# Changing a helical minibinder against a TetR family regulator

The surface this binder covers is largely helical, with hydrophobic side chains bordered by polar and charged ones. It belongs to a TetR family transcriptional regulator C-terminal domain-containing protein from Streptomyces sparsogenes.

Target sequence: MEFGVFRTDLHAALLHLEQQSHERWAARLDGLNDPESARACLEAFVAEALPTDEASHTFRLVWTSYAVLAMTDPELAEQPFIEGPNRLERRLTDLLARAQASGESAAYLDVSVEAARLLSLSHGLGTSVLVGQRSAARALAVMRYHLTRLFNDPATAPHDGREKLSDHQRTAGA

Starting binder, 65 residues: SKEEELKKAFSEFVEDIADFRELKKEGKKEGGDDPAFKALLNTKSAELAQAMLAFFKAYSRYQRQ

Predicted complex (target, then binder):
Amino acid sequence: MEFGVFRTDLHAALLHLEQQSHERWAARLDGLNDPESARACLEAFVAEALPTDEASHTFRLVWTSYAVLAMTDPELAEQPFIEGPNRLERRLTDLLARAQASGESAAYLDVSVEAARLLSLSHGLGTSVLVGQRSAARALAVMRYHLTRLFNDPATAPHDGREKLSDHQRTAGA
Amino acid sequence: SKEEELKKAFSEFVEDIADFRELKKEGKKEGGDDPAFKALLNTKSAELAQAMLAFFKAYSRYQRQ
């Protein structure tokens, strides 16, 4: 039996399962009352990206297992398996850019850096759940804390520092 | 043998890839938004994922010998 092609089959299977994960995210978006809200879209992303139910847990385990194998298998590493995460990062960048343009999130944020940070957090938190460091509920809480800080939420954002001093002055003079 | 286990796991994995691809083709022809089709697609997706994990396990055992 020839095993020389199993790496292309592994990559093809990963792409199929990635597309199913995207379809689950799309289904969550279709269920939103406010599909124009970038925050709501990112909450839907987090619910899919973290191992919160059977399907998302299984996909996260598959992806992580693939990535670990690729770290020590040069032929698998040559498969373009990072294009999926790269497309996702671009999509998250676009969502955050929309949020910034509409005033949902702060103008000072670097949206490409924040998208990379959000995706990196999802991978790290997902791994921590898979290995039993924390529950899915705890991972969700960490990510929601992060999302709250990204958006202009008066209850959680630094209030006096949100705008430059030209908009309001806290003291009569120094 | 570990090699025989790996060959079996690979064969089952490849079969599940083929089954999933065929189901996706059917969805394009018969309306992929049907709830019964989506349920079947979810089932086949789960089977493919499990076959892939079984292959990783068999491959890890084969490499350690």

The binder lays two helices across this surface. Each step changes the current lead, initially the starting design, and is compared with it. All structures and binding effects here are computed, and only experiments could confirm them.

## F10A/N42T

What happens with alanine at binder position 10 and threonine at 42? Predicted affinity falls sharply, and no reliable bound arrangement emerges. In the lead, F10 of helix 1 rests against target F6, while N42 of helix 2 only grazes target Q20. Losing the aromatic ring is the likelier cause, though the changes are not separated.

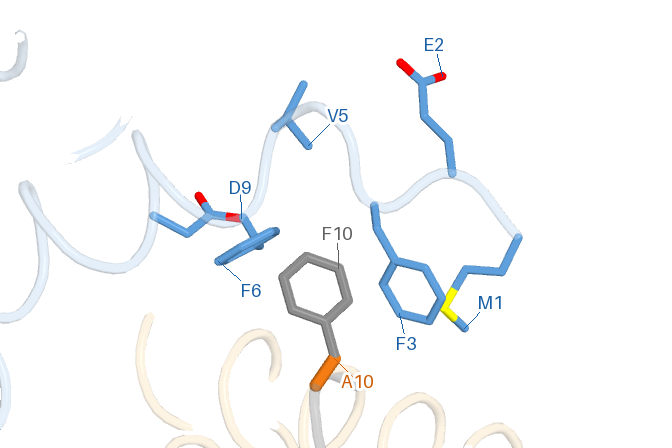
F10A, overlaid on the earlier pose near target F3, F6 and D9, with the old side chain gray, the new one orange and target residues blue. Here and below, any dashes link polar atoms that lie close in one sampled model; a bond that most other predictions lack is treated as absent in the text.

## K7R/F20Y

How do two conservative changes in helix 1 fare? They are predicted to weaken binding. Binder K7 touches target M1, a contact arginine does not hold. Y20 keeps phenylalanine's contacts with target H16 and Q20 and adds a hydrogen bond to Q20, yet the pair is dropped: an extra bond guarantees nothing.

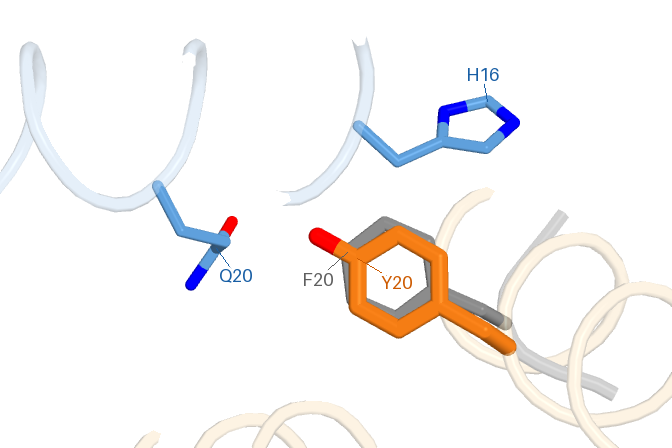
F20Y beside target H16 and Q20.

## L41M/M52A

What if helix 2 gains one methionine and loses another? This is predicted to impair binding severely, leaving the binder's placement uncertain. Binder L41 meets target Q20, while M52 reaches target A13, L14 and V62. Alanine probably leaves that hydrophobic space unfilled, although L41M may contribute.

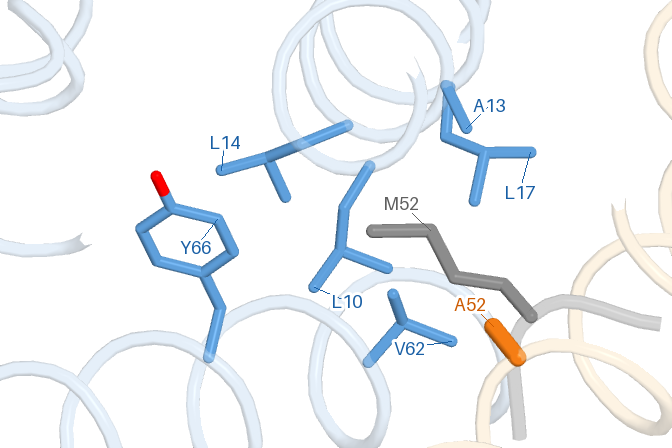
M52A among target A13, L14 and V62.

## F56W

What does tryptophan do at binder position 56? It is expected to reduce affinity greatly, with no dependable model of the complex. F56, on helix 2, sits among target L10, S65, Y66 and L69. Tryptophan is also aromatic, so its greater bulk is the likely difficulty.

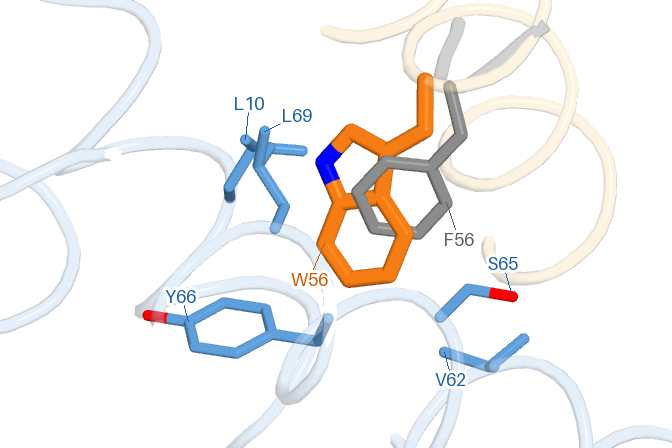
F56W, overlaid on the earlier pose, among target L10, S65, Y66 and L69.

## A49P/Y59M

How does helix 2 respond to proline at 49 and methionine at 59? Predicted affinity drops steeply, and the binder finds no convincing position. Its A49 lies against target L17, and its Y59 against target F6 and L69. Proline can disrupt a helix and methionine lacks tyrosine's flat ring, so either could be responsible.

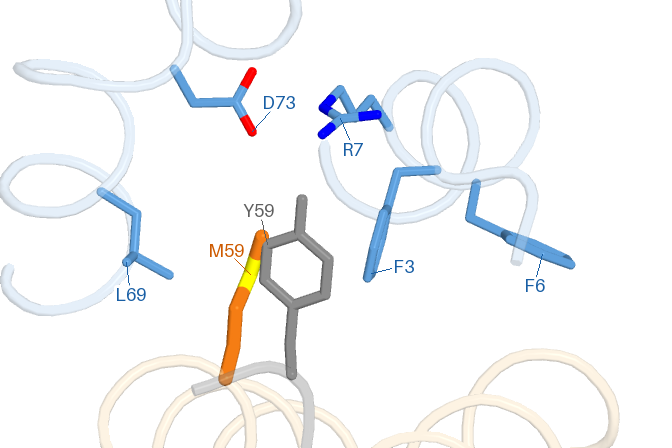
Y59M near target F6, L69 and D73.

## A46I

What comes of isoleucine at binder position 46? It is predicted to improve binding and joins the current lead. Alanine here on helix 2 has no lasting hold on the target, whereas isoleucine reaches target E54 and A55, plausibly covering more surface. Nearby, binder N42 gains a hydrogen bond to target R24 and S45 meets target Q20, while binder R21 loses its packing against target H16.

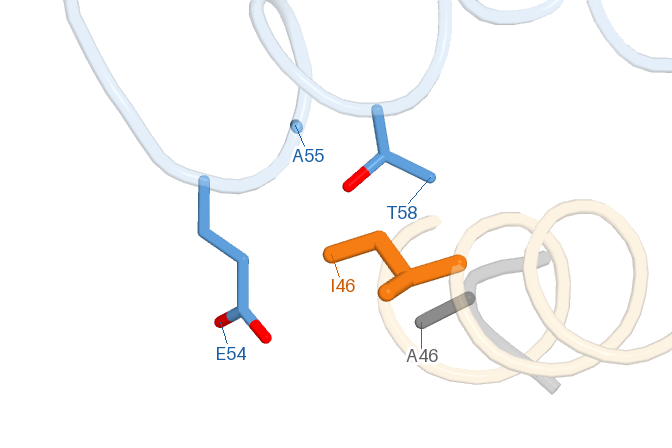
A46I beside target E54, A55 and T58.

## F56M/Q63R

What about methionine at binder position 56 with arginine at 63? Predicted affinity rises, and both are carried forward. Flexible M56 keeps the contacts with target L10, S65, Y66 and L69. Farther along helix 2, where glutamine has no consistent partner, the longer R63 hydrogen-bonds to target T72, including its backbone. Binder Y59 also gains a hydrogen bond to target D73. Neither change can be credited alone.

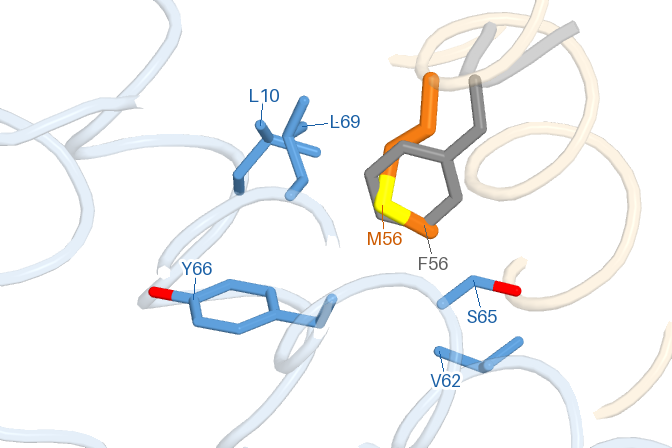
F56M among target L10, S65, Y66 and L69.

## M52E/M56K

What follows when both these binder methionines become charged? The pair is predicted to weaken binding drastically, and no trustworthy complex forms in the model. In the lead they cover target L10, A13, L14, V62, S65, Y66 and L69. Burying charges on this mostly nonpolar patch would likely cost them their hydration for little return.

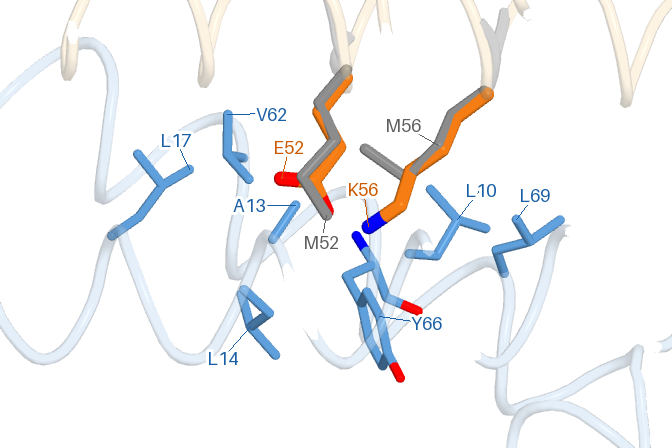
M52E/M56K, overlaid on the earlier pose, near target L10, L14, V62 and Y66.

## Y59S/R63L

How do serine and leucine fare near the end of helix 2? They are expected to reduce affinity markedly, with the binding arrangement unresolved. Binder Y59 lies against target F6 and L69 and hydrogen-bonds to R7 and D73, while binder R63 bonds to target T72. Serine is probably too short for tyrosine's role, and leucine's side chain cannot hydrogen-bond.

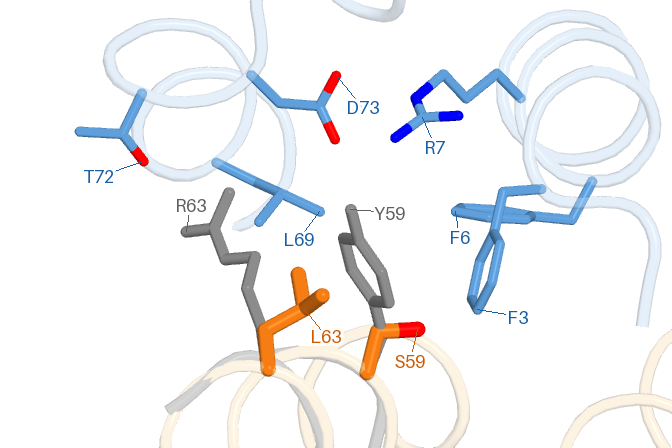
Y59S/R63L, overlaid on the earlier pose, near target F6, R7, T72 and D73.

## L6K/M56Q

What if binder positions 6 and 56 turn polar? Predicted affinity falls a long way, and the binder cannot be placed with confidence. Its L6, early in helix 1, touches target M1, and its M56 nestles by target L10, Y66 and L69. Glutamine resembles methionine in size, which suggests polarity is unwelcome there, but lysine may share the blame.

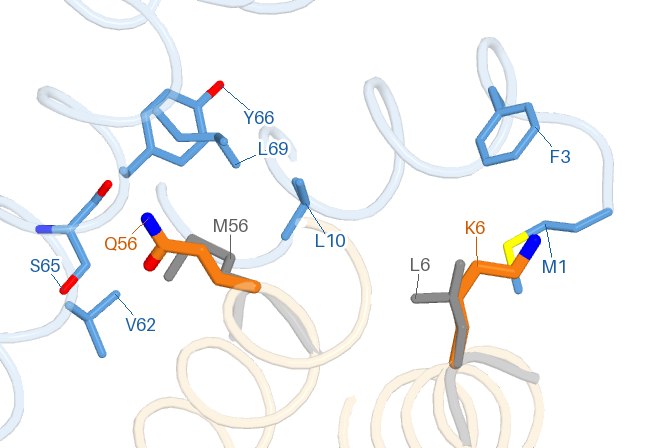
L6K/M56Q, overlaid on the earlier pose, near target M1, L10, Y66 and L69.

## F10Y/L41K

What do tyrosine at binder position 10 and lysine at 41 bring? Together they are predicted to strengthen binding, and both enter the current lead. Y10 gives up target M1 but stays against F6 and hydrogen-bonds to D9. K41 keeps leucine's contact with target Q20 and adds a salt bridge to E23. Binder K24 also replaces R21 as the hydrogen-bonding partner of target H16. Each change plausibly adds a polar partner while keeping useful packing, though their shares are unknown.

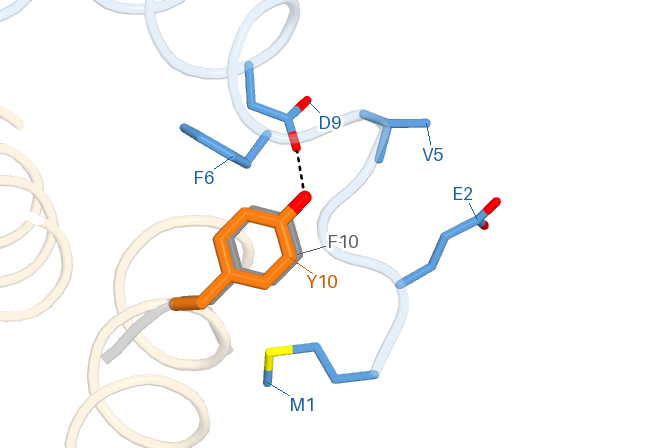
F10Y beside target F6 and D9.

## I17F

What does a ring do at position 17 of helix 1? Predicted affinity is about the same, so the lead stays. Binder I17 contacts target D9 and A13, whereas phenylalanine contacts A12, A13 and H16. Binder R63 gains packing against target T72, while A49 loses target L17 and M52 loses target Y66. The gains and losses may simply cancel.

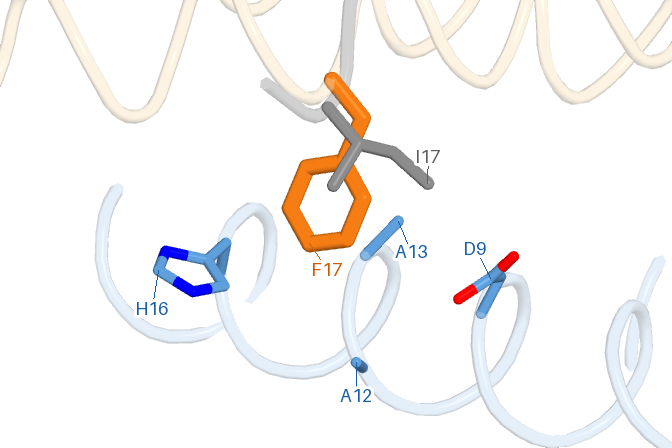
I17F near target D9, A12, A13 and H16.

## A49G

What happens with glycine at binder position 49? Binding is predicted to change little, and alanine is retained. Alanine's methyl meets target L17, whereas glycine only skims L17, T58 and V62. Binder M52 picks up target L17, perhaps compensating, though it loses target Y66 and binder K24 loses packing against target H16.

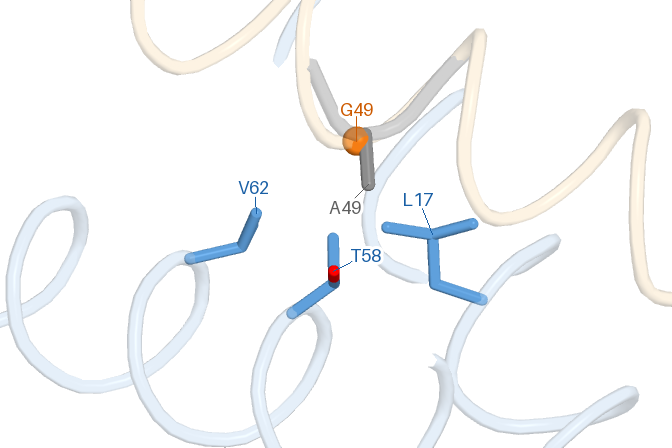
A49G near target L17, T58 and V62.

## L6F/I17F

And with phenylalanine at both binder positions 6 and 17? Affinity is expected to hold roughly level, and neither change is kept. The ring at 6 retains target F3 and adds target F6, while the ring at 17 again shifts toward target A12 and H16. Binder L48, A49 and M52 each lose packing, though M52 gains target L17. The extra aromatic surface seems to buy nothing overall.

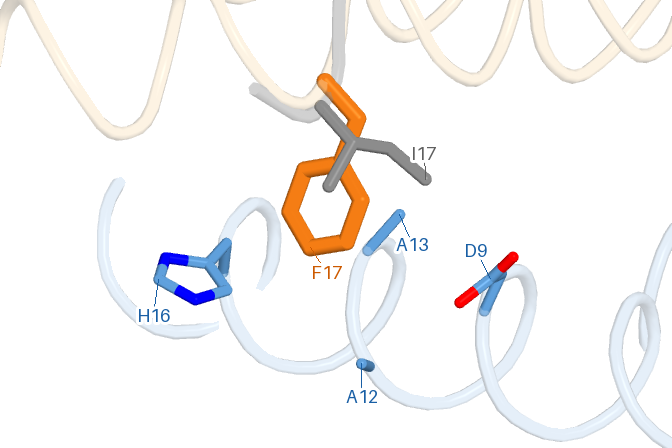
I17F near target D9, A12, A13 and H16.

## Y10L/L53M

How does leucine at binder position 10 fare with methionine at 53? This is predicted to impair binding heavily, leaving no credible docked structure. Leucine cannot reproduce Y10's aromatic contact with target F6 or its hydrogen bond to D9. Methionine might also fit target L61 and V62 less well than binder L53 does, so the cause remains open.

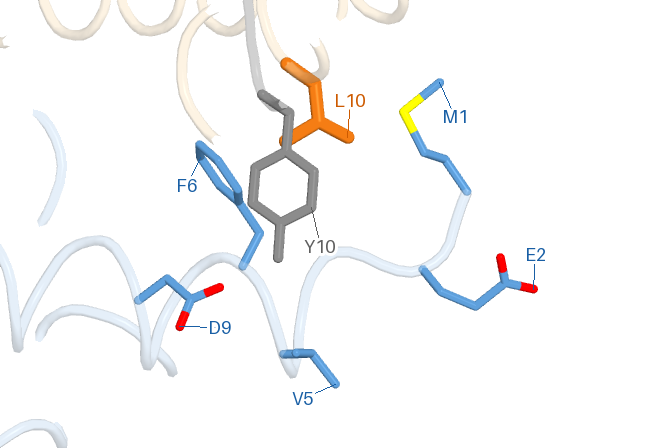
Y10L beside target F6 and D9.

## K41E/I46S

What about glutamate at binder position 41 and serine at 46? Predicted affinity hardly moves, and the lead stands. E41 still touches target Q20 but puts like charge near E23, and S46 lets go of target E54 and A55. Binder N42 also loses its bond to target R24. Binder K24 leaves target H16 to form a salt bridge with E23, while R21 bonds to H16 again. This may compensate, but the contacts do not fully explain the result.

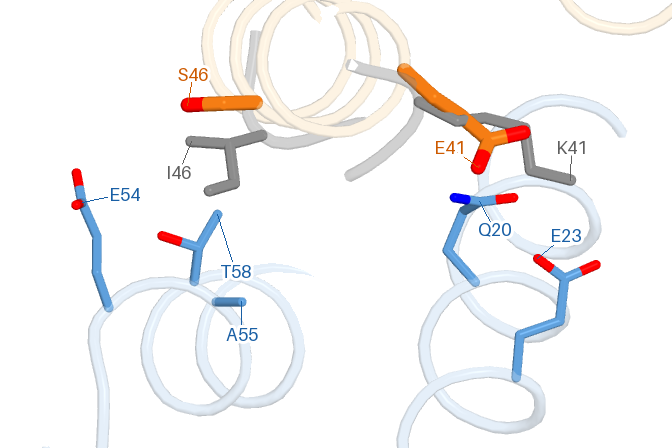
K41E/I46S near target Q20, E23, E54 and A55.

## The resulting design

The best design overall carries F10Y/L41K/A46I/F56M/Q63R and is predicted to bind far better than the start, with a confidently modelled interface.

Final sequence: SKEEELKKAYSEFVEDIADFRELKKEGKKEGGDDPAFKALKNTKSIELAQAMLAFMKAYSRYRRQ

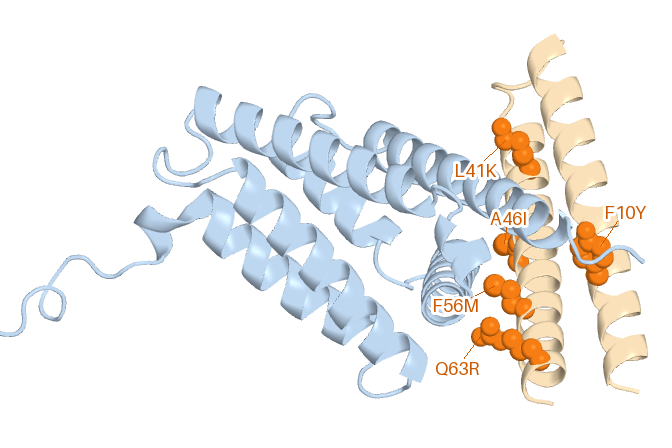
The final complex, with the target pale blue, the binder pale orange and side chains that differ from the start as orange spheres.

## What this target wants

The predictions favor a hydrophobic center on helix 2, with methionines at binder positions 52 and 56 covering target L10, L14, V62, Y66 and L69. Binder F13, L48, L53 and F55 extend that surface, though none is tested alone. They also favor rings on either side of target F6, with binder Y10 bonding to target D9 and Y59 to target R7 and D73, and binder R63 reaching target T72.

The edges appear more forgiving. Binder K41 and I46 belong to predicted gains, yet can be replaced together at little cost, while positions 6 and 17 accept phenylalanine and 49 accepts glycine.

The predictions argue most directly against tryptophan at 56. From paired changes, they also discourage polar or charged residues in the center, alanine at 52, proline at 49, and losing the ring at 10 or 59.